Recognition of a polynucleotide kinase by a nanobody

The target is a polynucleotide kinase from Phyllobacteriaceae, or possibly one domain of it.

Target sequence: MSGWIGVDFDRTLAVYNGWKGYNHLGEPIMPMVDRIKRWLANGVEVRIFTARWCDVENRQTLQTLMHAWLAKLDIPPLKITNEKDFDTIEIWDDIAVGVEPNTGQCRMGPTGRPLW

Starting nanobody: EVQLVESGGGLVQPGGSLRLSCAASGVTQEILVMGWFRQAPGKGREFVATHGRVGSISRTNYADSVKGRFTISRDNAGNSVYLQMNSLRAEDTAVYYCLFLADSLVYGFEFYVYWGQGTQVTVSS

Predicted complex (target, then binder):
């Protein structure tokens, strides 16, 4: 399989109850963990797609922390990014709005905002 | 209270060697990862090396700029980490910081990152 699936960390892969510093990671959300494991077993590349990666000066510390977090779950070290590229095939994110291709219409996502 | 104390820095000639040590005190948690970072004047903190042990898996990583010259190790008690630095170059001049990543004792997925105060390494003729 070519291409990669991006999975957001806070509120998608790990429980998040507010910012407690860059060195704090929450409890795993097991349905998402199990999904990632199934993708990896089928040869799909998965990356952590997270706003935490915007803190350039702390990236190596964050990578160390996240790789230890993943290792406790028997998940190999995944690449961490905050950018799409031409090989991005899916993004899993609690704040994303799904759009029906070529229509501008919402397929799924957060509610309560006006649709213009 | 957890404290990390680095030692072993100093002034050395190019091509020389230094061994850095970092000792942790007050640690009651499992230490999952130990590592070294460095910061040169006017630059951000740069990864140098890590050694991690989570479950039965042990992993050692090095920055490309130090591979083959630096070796990270830890003592059998697990509360000290070392960095053997060989074939030192002027660009290795920096303050070197140790890092410990410890497992929380409460719920298993809360981690603590501890940093040392830093030790100066200067490579100069």
């Amino acid at each position: 399989m070519s291409g990669w699936i991006g999975v957001d960390f806070d509120r998608t892969l790990a429980v998040y109850n507010g910012w407690k510093g860059y060195n704090h990671l929450g409890e795993p959300i097991m349905p998402m963990v199990d999904r990632i494991k199934r993708w990896l077993a089928n040869g799909v590349e998965v990356r952590i797609f997270t706003a935490r990666w915007c803190d350039v000066e702390n990236r190596q510390t964050l990578q160390t922390l996240m790789h230890a977090w993943l290792a406790k779950l028997d998940i190999p070290p995944l690449k961490i990014t905050n950018e799409k590229d031409f090989d991005t095939i899916e993004i899993w994110d609690d704040i994303a709005v799904g759009v029906e291709p070529n229509t501008g219409q919402c397929r799924m996502g957060p509610t309560g905002r006006p649709l213009w | 209270e957890v404290q990390l104390v680095e030692s072993g820095g100093g002034l050395v000639q190019p091509g020389g060697s230094l061994r850095l040590s970092c000792a942790a005190s007050g640690v009651t948690q499992e230490i999952l990862v130990m590592g070294w970072f460095r910061q040169a004047p006017g630059k951000g903190r740069e990864f140098v090396a890590t050694h991690g042990r989570v479950g039965s898996i042990s992993r050692t990583n090095y920055a490309d700029s130090v591979k083959g010259r630096f070796t990270i190790s830890r003592d059998n008690a697990g509360n000290s980490v070392y960095l053997q630095m060989n074939s030192l170059r002027a660009e290795d001049t920096a303050v070197y910081y140790c890092l410990f990543l410890a497992d929380s004792l409460v719920y298993g997925f809360e981690f603590y990152v501890y940093w040392g105060q830093g030790t100066q390494v200067t490579v100069s003729s």

The target site combines a helical stretch, Gln60 to Leu73, with loops spanning Tyr22 to Pro28 and Asp74 to Pro77. Numbering runs sequentially along each chain and follows no antibody scheme. All structures and binding outcomes here are computed rather than measured. Each candidate makes replacements in the baseline, the best nanobody so far, and is compared with it.

1. L32I+F109L alters Leu32 in CDR1, which grazes target Lys72, and Phe109 in CDR3, which lies against target Glu27, Pro28, Trp69, Lys72 and Leu73. Incorporating the pair is predicted to reduce affinity. No reliable pose emerges; leucine may cover this broad patch less well than a ring, although L32I could contribute.

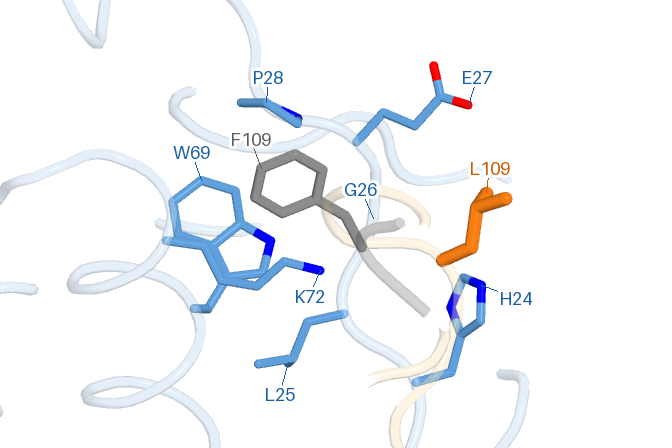
F109L near target Pro28, Trp69 and Lys72, with the old side chain gray, the new one orange and target residues blue. These views use one predicted model apiece and draw its polar contacts as dashes; the text follows the consensus of the predictions, so the two can differ.

2. V54F+L99K+G108S+F109Y changes Phe109 along with CDR2 Val54, which touches target Ala71 and Lys72; CDR3 Leu99, which has no steady partner; and Gly108, whose backbone hydrogen-bonds to target Lys72. The expectation is that binding weakens greatly. The complex cannot be modelled confidently, so tyrosine itself cannot be blamed.

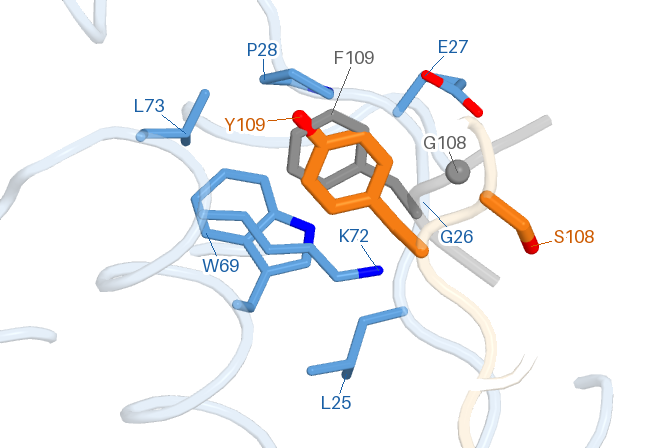
F109Y and G108S beside target Pro28, Trp69 and Lys72.

3. Y107K+G108N+F109Q+F111S rewrites CDR3 between Tyr107, which brushes target Glu27, and Phe111, which rests on target Leu65, Trp69 and Lys72. With these installed, the nanobody is predicted to be a far inferior binder. Its placement is uncertain, plausibly because polar side chains replace both phenyl rings facing the helix.

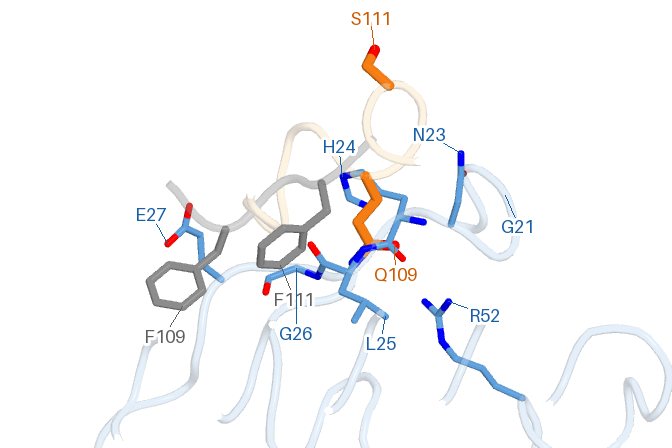
F109Q and F111S, overlaid on the baseline pose, near target Asn23, His24 and Leu25.

4. V54D+Y107Q+G108F+F109E replaces the residue beside target Glu27, Tyr107, together with Val54, Gly108 and Phe109, all partners of target Lys72. Incorporating the set is computed to reduce affinity sharply. No dependable pose results. Carboxylates might attract the lysine's charged tip, but probably suit its hydrocarbon stem and nonpolar neighbors poorly.

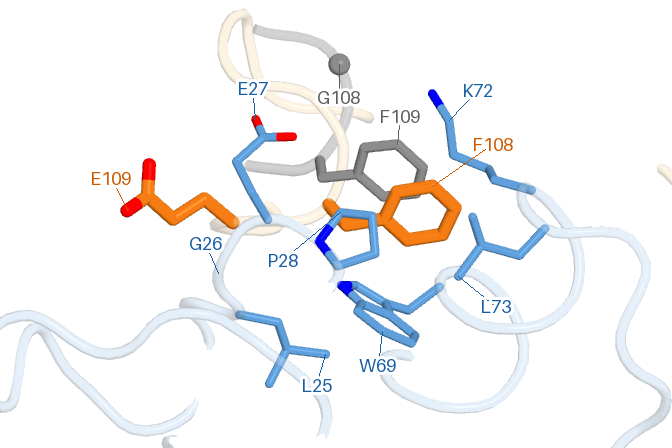
F109E and G108F, superimposed on the baseline pose, near target Glu27, Trp69 and Lys72.

5. Y107L+G108D+F109R+F111Y alters the CDR3 segment that covers target Glu27, Trp69 and Lys72. The prediction is that binding becomes much weaker. The new contacts are unresolved, though the cost of burying charges at binder positions 108 and 109 is a possible cause.

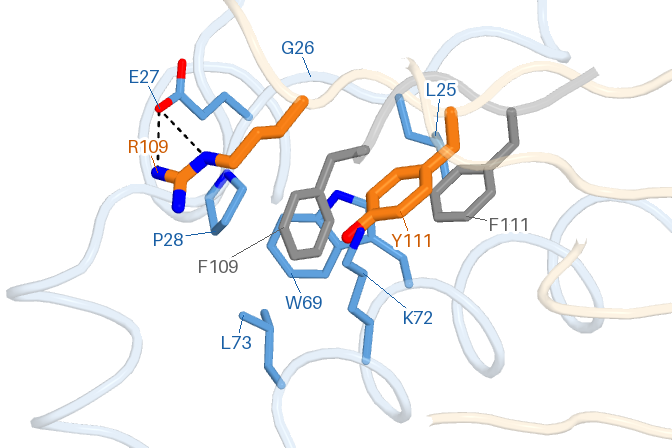
F109R and F111Y beside target Pro28, Trp69 and Leu73.

6. F109R+F111W exchanges both phenylalanines that meet target Trp69 and Lys72. With the pair installed, the nanobody is expected to bind far less well. It finds no convincing orientation; arginine may be too polar, tryptophan too bulky at position 111, or both.

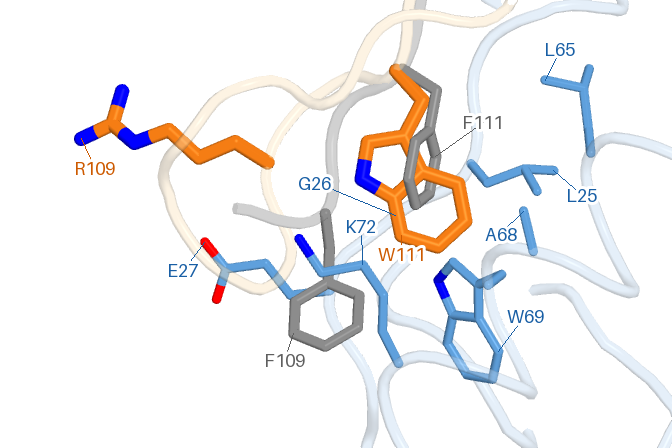
F111W and F109R near target Leu65, Trp69 and Lys72.

7. L32A+Y107N shortens Leu32 and Tyr107, which lightly touch target Lys72 and Glu27, respectively. Incorporating both is predicted to boost affinity, and this candidate becomes the baseline. Asn107 settles against target Glu27, while Ala32 makes no steady contact. Binder Leu99 and Val113 gain target Thr64 and Leu65, respectively, as binder Phe47 leaves Gln60 and Phe109 leaves Glu27. Trimming peripheral bulk may let the loops seat better, but neither replacement is tested alone.

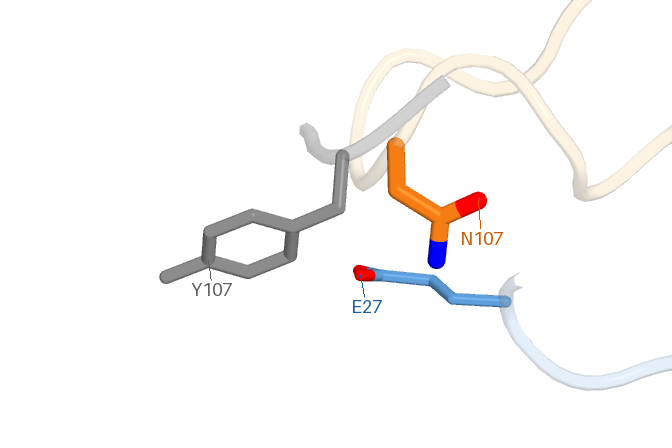
Y107N beside target Glu27.

8. S56P+I57V+D103G+G108W alters CDR2 Ser56 and Ile57, both against target Asp74, and CDR3 Asp103 and Gly108, which hold target Lys72 by a salt bridge and a backbone hydrogen bond. The expectation is that binding weakens severely. No trustworthy pose remains. Glycine cannot form the salt bridge, and tryptophan may distort the loop around the lysine.

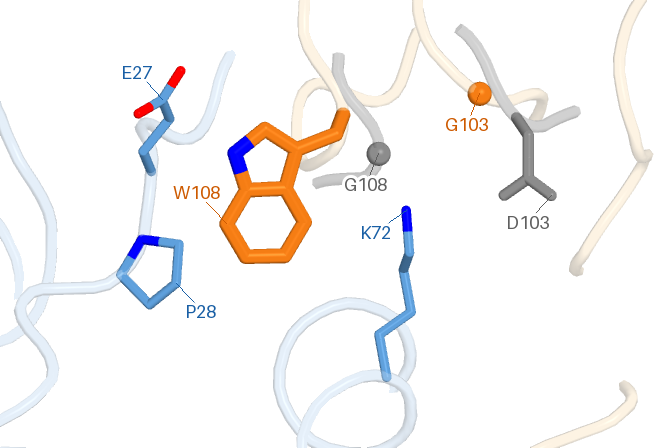
G108W and D103G near target Glu27, Pro28 and Lys72.

9. R59I+F111R replaces CDR2 Arg59, which skims target Ala71 and Ile75 to Pro77, and Phe111, now seated on target Leu65, Ala68, Trp69 and Lys72. With these installed, the nanobody is modelled as a much poorer binder. Its pose is unresolved; arginine probably fits badly on a nonpolar patch beside a lysine.

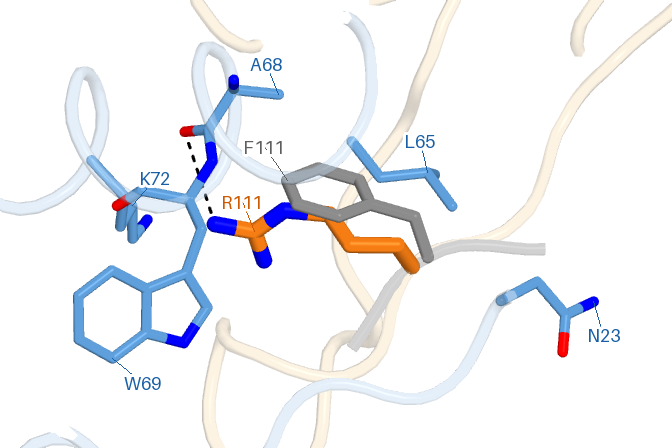
F111R among target Leu65, Ala68, Trp69 and Lys72.

10. F111G removes only the Phe111 ring from that same helical patch. Incorporating it is predicted to reduce affinity greatly. No secure pose survives, which suggests that the ring is an anchor, although glycine may also loosen CDR3.

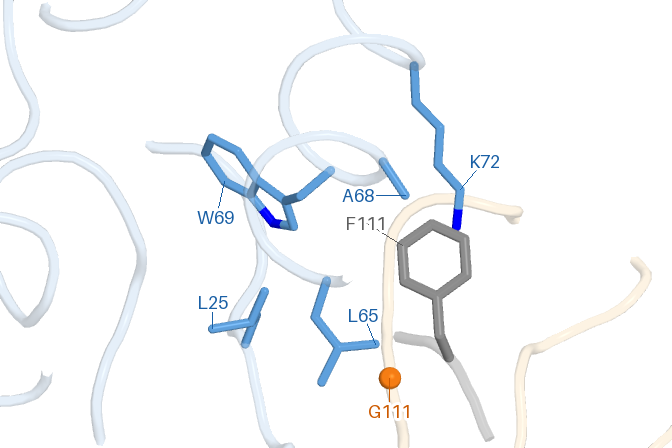
F111G beside target Leu25, Leu65 and Trp69.

11. S56P replaces a CDR2 serine in glancing contact with target Asp74. The prediction is that binding stays about the same, and the baseline is retained. Pro56 has no steady partner, while binder Phe111 loses contact with target Trp69 and binder Val113 with target Asn23. Position 56 seems peripheral, and proline alone does not account for candidate 8.

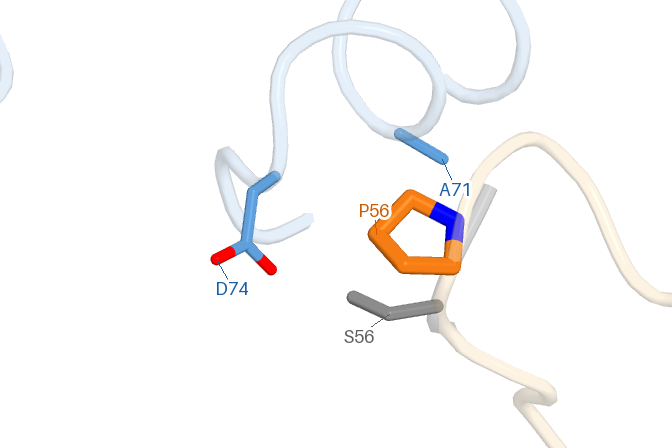
S56P near target Ala71 and Asp74.

12. V54P+L99A+D103E+G108A changes Val54, lying on target Ala68, Ala71 and Lys72; Leu99, on target Thr64; and the lysine's polar partners, Asp103 and Gly108. With all four installed, the nanobody is expected to be far inferior in binding. Its orientation is undetermined. Altered geometry around the lysine is a plausible cause, but the effects cannot be separated.

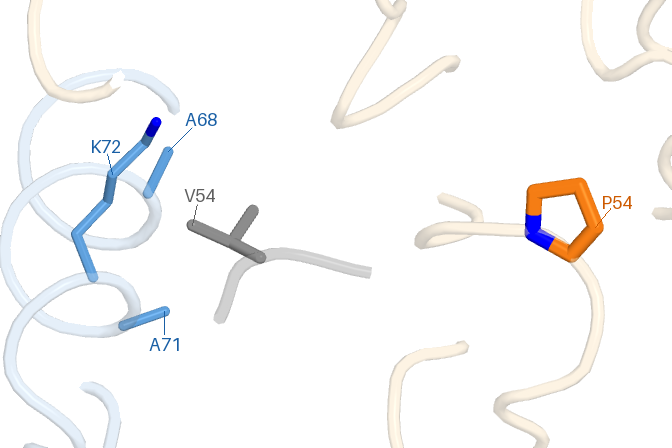
V54P, laid over the baseline pose, with target Ala68, Ala71 and Lys72.

13. G52L adds a side chain at CDR2 Gly52, which has no steady target contact. Incorporating it is computed to boost affinity, and it joins the baseline. Leu52 reaches target Ala68 and Ala71, probably filling nonpolar space above their small methyl groups. Framework Phe47 regains target Gln60, while binder Leu99 and Val113 lose target Thr64 and Thr61, respectively.

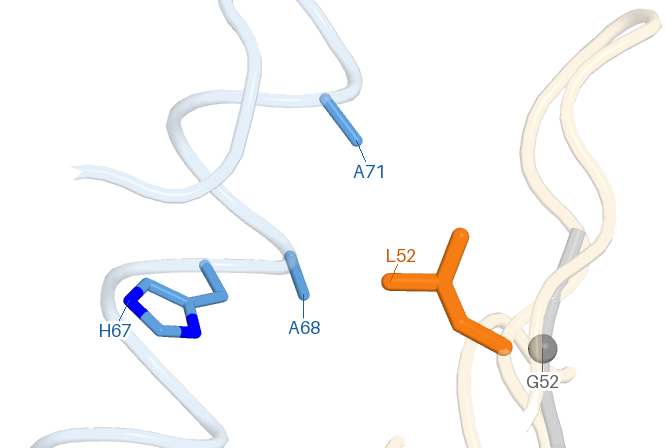
G52L beside target His67, Ala68 and Ala71.

14. F109I puts a branched aliphatic group in place of the ring on target Pro28, Trp69, Lys72 and Leu73. The expectation is that binding weakens. Ile109 picks up target Glu27 but no longer reaches Leu73, and binder Phe111 loses target Leu65. Hydrophobicity alone seems insufficient without a ring's reach and flat face.

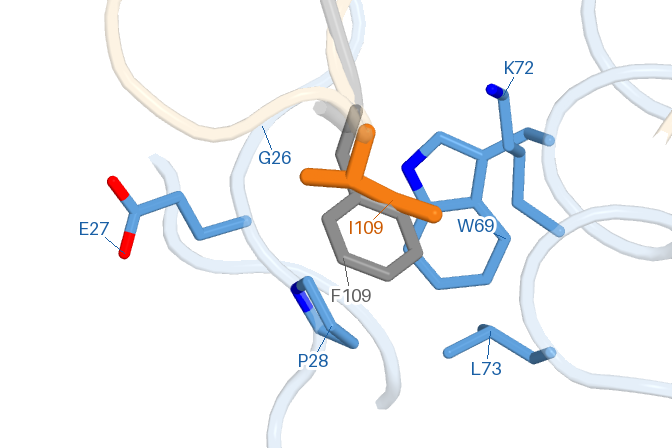
F109I among target Glu27, Pro28, Trp69 and Leu73.

15. D103P+N107P+F109L+F111D replaces the salt-bridge partner of target Lys72, the asparagine now just grazing target Glu27, and both rings on target Trp69. With these installed, the nanobody is predicted to bind far more weakly. No reliable complex forms in the model; lost aromatic packing, the missing salt bridge and proline strain could all contribute.

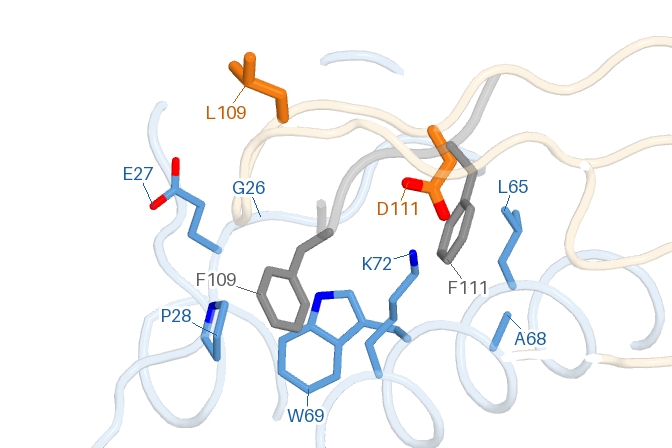
F111D and F109L, overlaid on the baseline pose, near target Leu65, Trp69 and Lys72.

16. F109W+E110S+Y112D+V113L enlarges the Phe109 ring on target Pro28 and Trp69. It also replaces CDR3 Glu110, hydrogen-bonded to target His24; Tyr112, without a steady partner; and Val113, against target Asn23. Incorporating the set is predicted to boost affinity, and it becomes the baseline. Trp109 keeps the phenylalanine's contacts and adds target Gly26 and Glu27. Ser110 still touches target His24 but hydrogen-bonds instead to the Leu25 backbone. Asp112 brushes target Asn23, Leu113 covers target Tyr22 and Asn23, and the Phe111 backbone gains hydrogen bonding to that asparagine. Closer pairing with the target loop probably explains the gain, which belongs to the set as a whole.

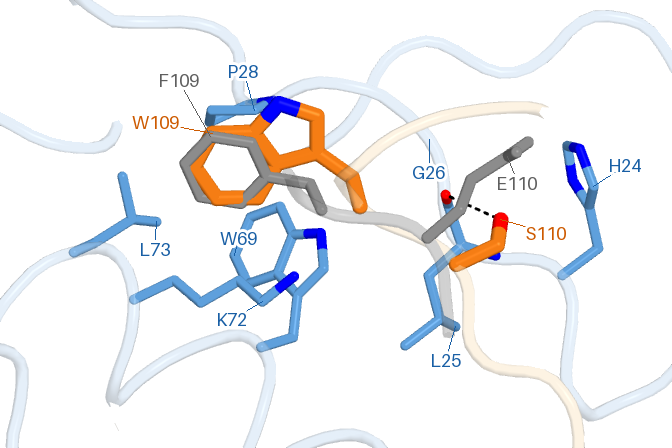
F109W and E110S near target His24, Leu25, Pro28 and Trp69.

17. L101K+W109Q replaces CDR3 Leu101, resting on target Thr64 and Leu65, and Trp109, which spans the target's loop and helix. The prediction is that binding weakens greatly. The pose becomes uncertain, probably because polar groups now face surfaces previously covered by hydrophobic ones.

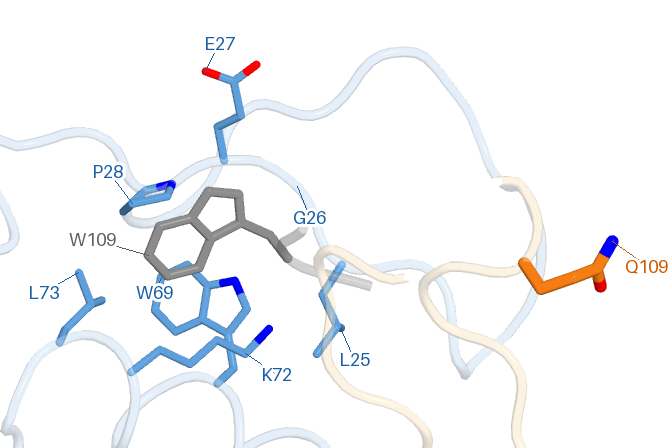
W109Q, superimposed on the baseline pose, near target Pro28, Trp69 and Leu73.

The best design overall is candidate 16, which carries L32A+G52L+Y107N+F109W+E110S+Y112D+V113L. Its interface is modelled with confidence, and it is predicted to bind far better than the starting nanobody.

Final sequence: EVQLVESGGGLVQPGGSLRLSCAASGVTQEIAVMGWFRQAPGKGREFVATHLRVGSISRTNYADSVKGRFTISRDNAGNSVYLQMNSLRAEDTAVYYCLFLADSLVNGWSFDLYWGQGTQVTVSS

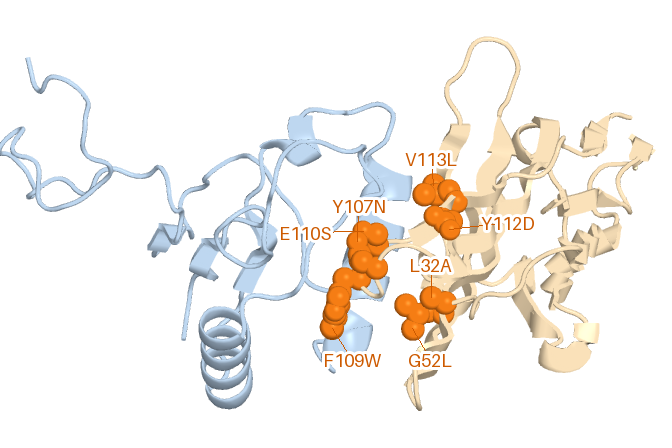
The whole final complex, with the target pale blue, the binder pale orange and side chains that differ from the start as orange spheres.

The predictions favor a CDR3 that sets aromatic rings against target Trp69 and Lys72: tryptophan or phenylalanine at binder position 109, and phenylalanine at 111. Single replacements support the importance of both positions, and also the benefit of leucine at 52, over target Ala68 and Ala71. The favored designs keep binder Asp103 and Gly108 as polar partners for the lysine, and Val54 and Leu101 as nonpolar cover for the helix, although these are tested only in combinations. Smaller side chains at binder positions 32 and 107 are favored as a pair, and Ser110 and Leu113 as part of a set that follows the target loop. The changes to avoid are removal of either ring and, less certainly, charge on the nonpolar helix face or disturbance of the residues that hold target Lys72.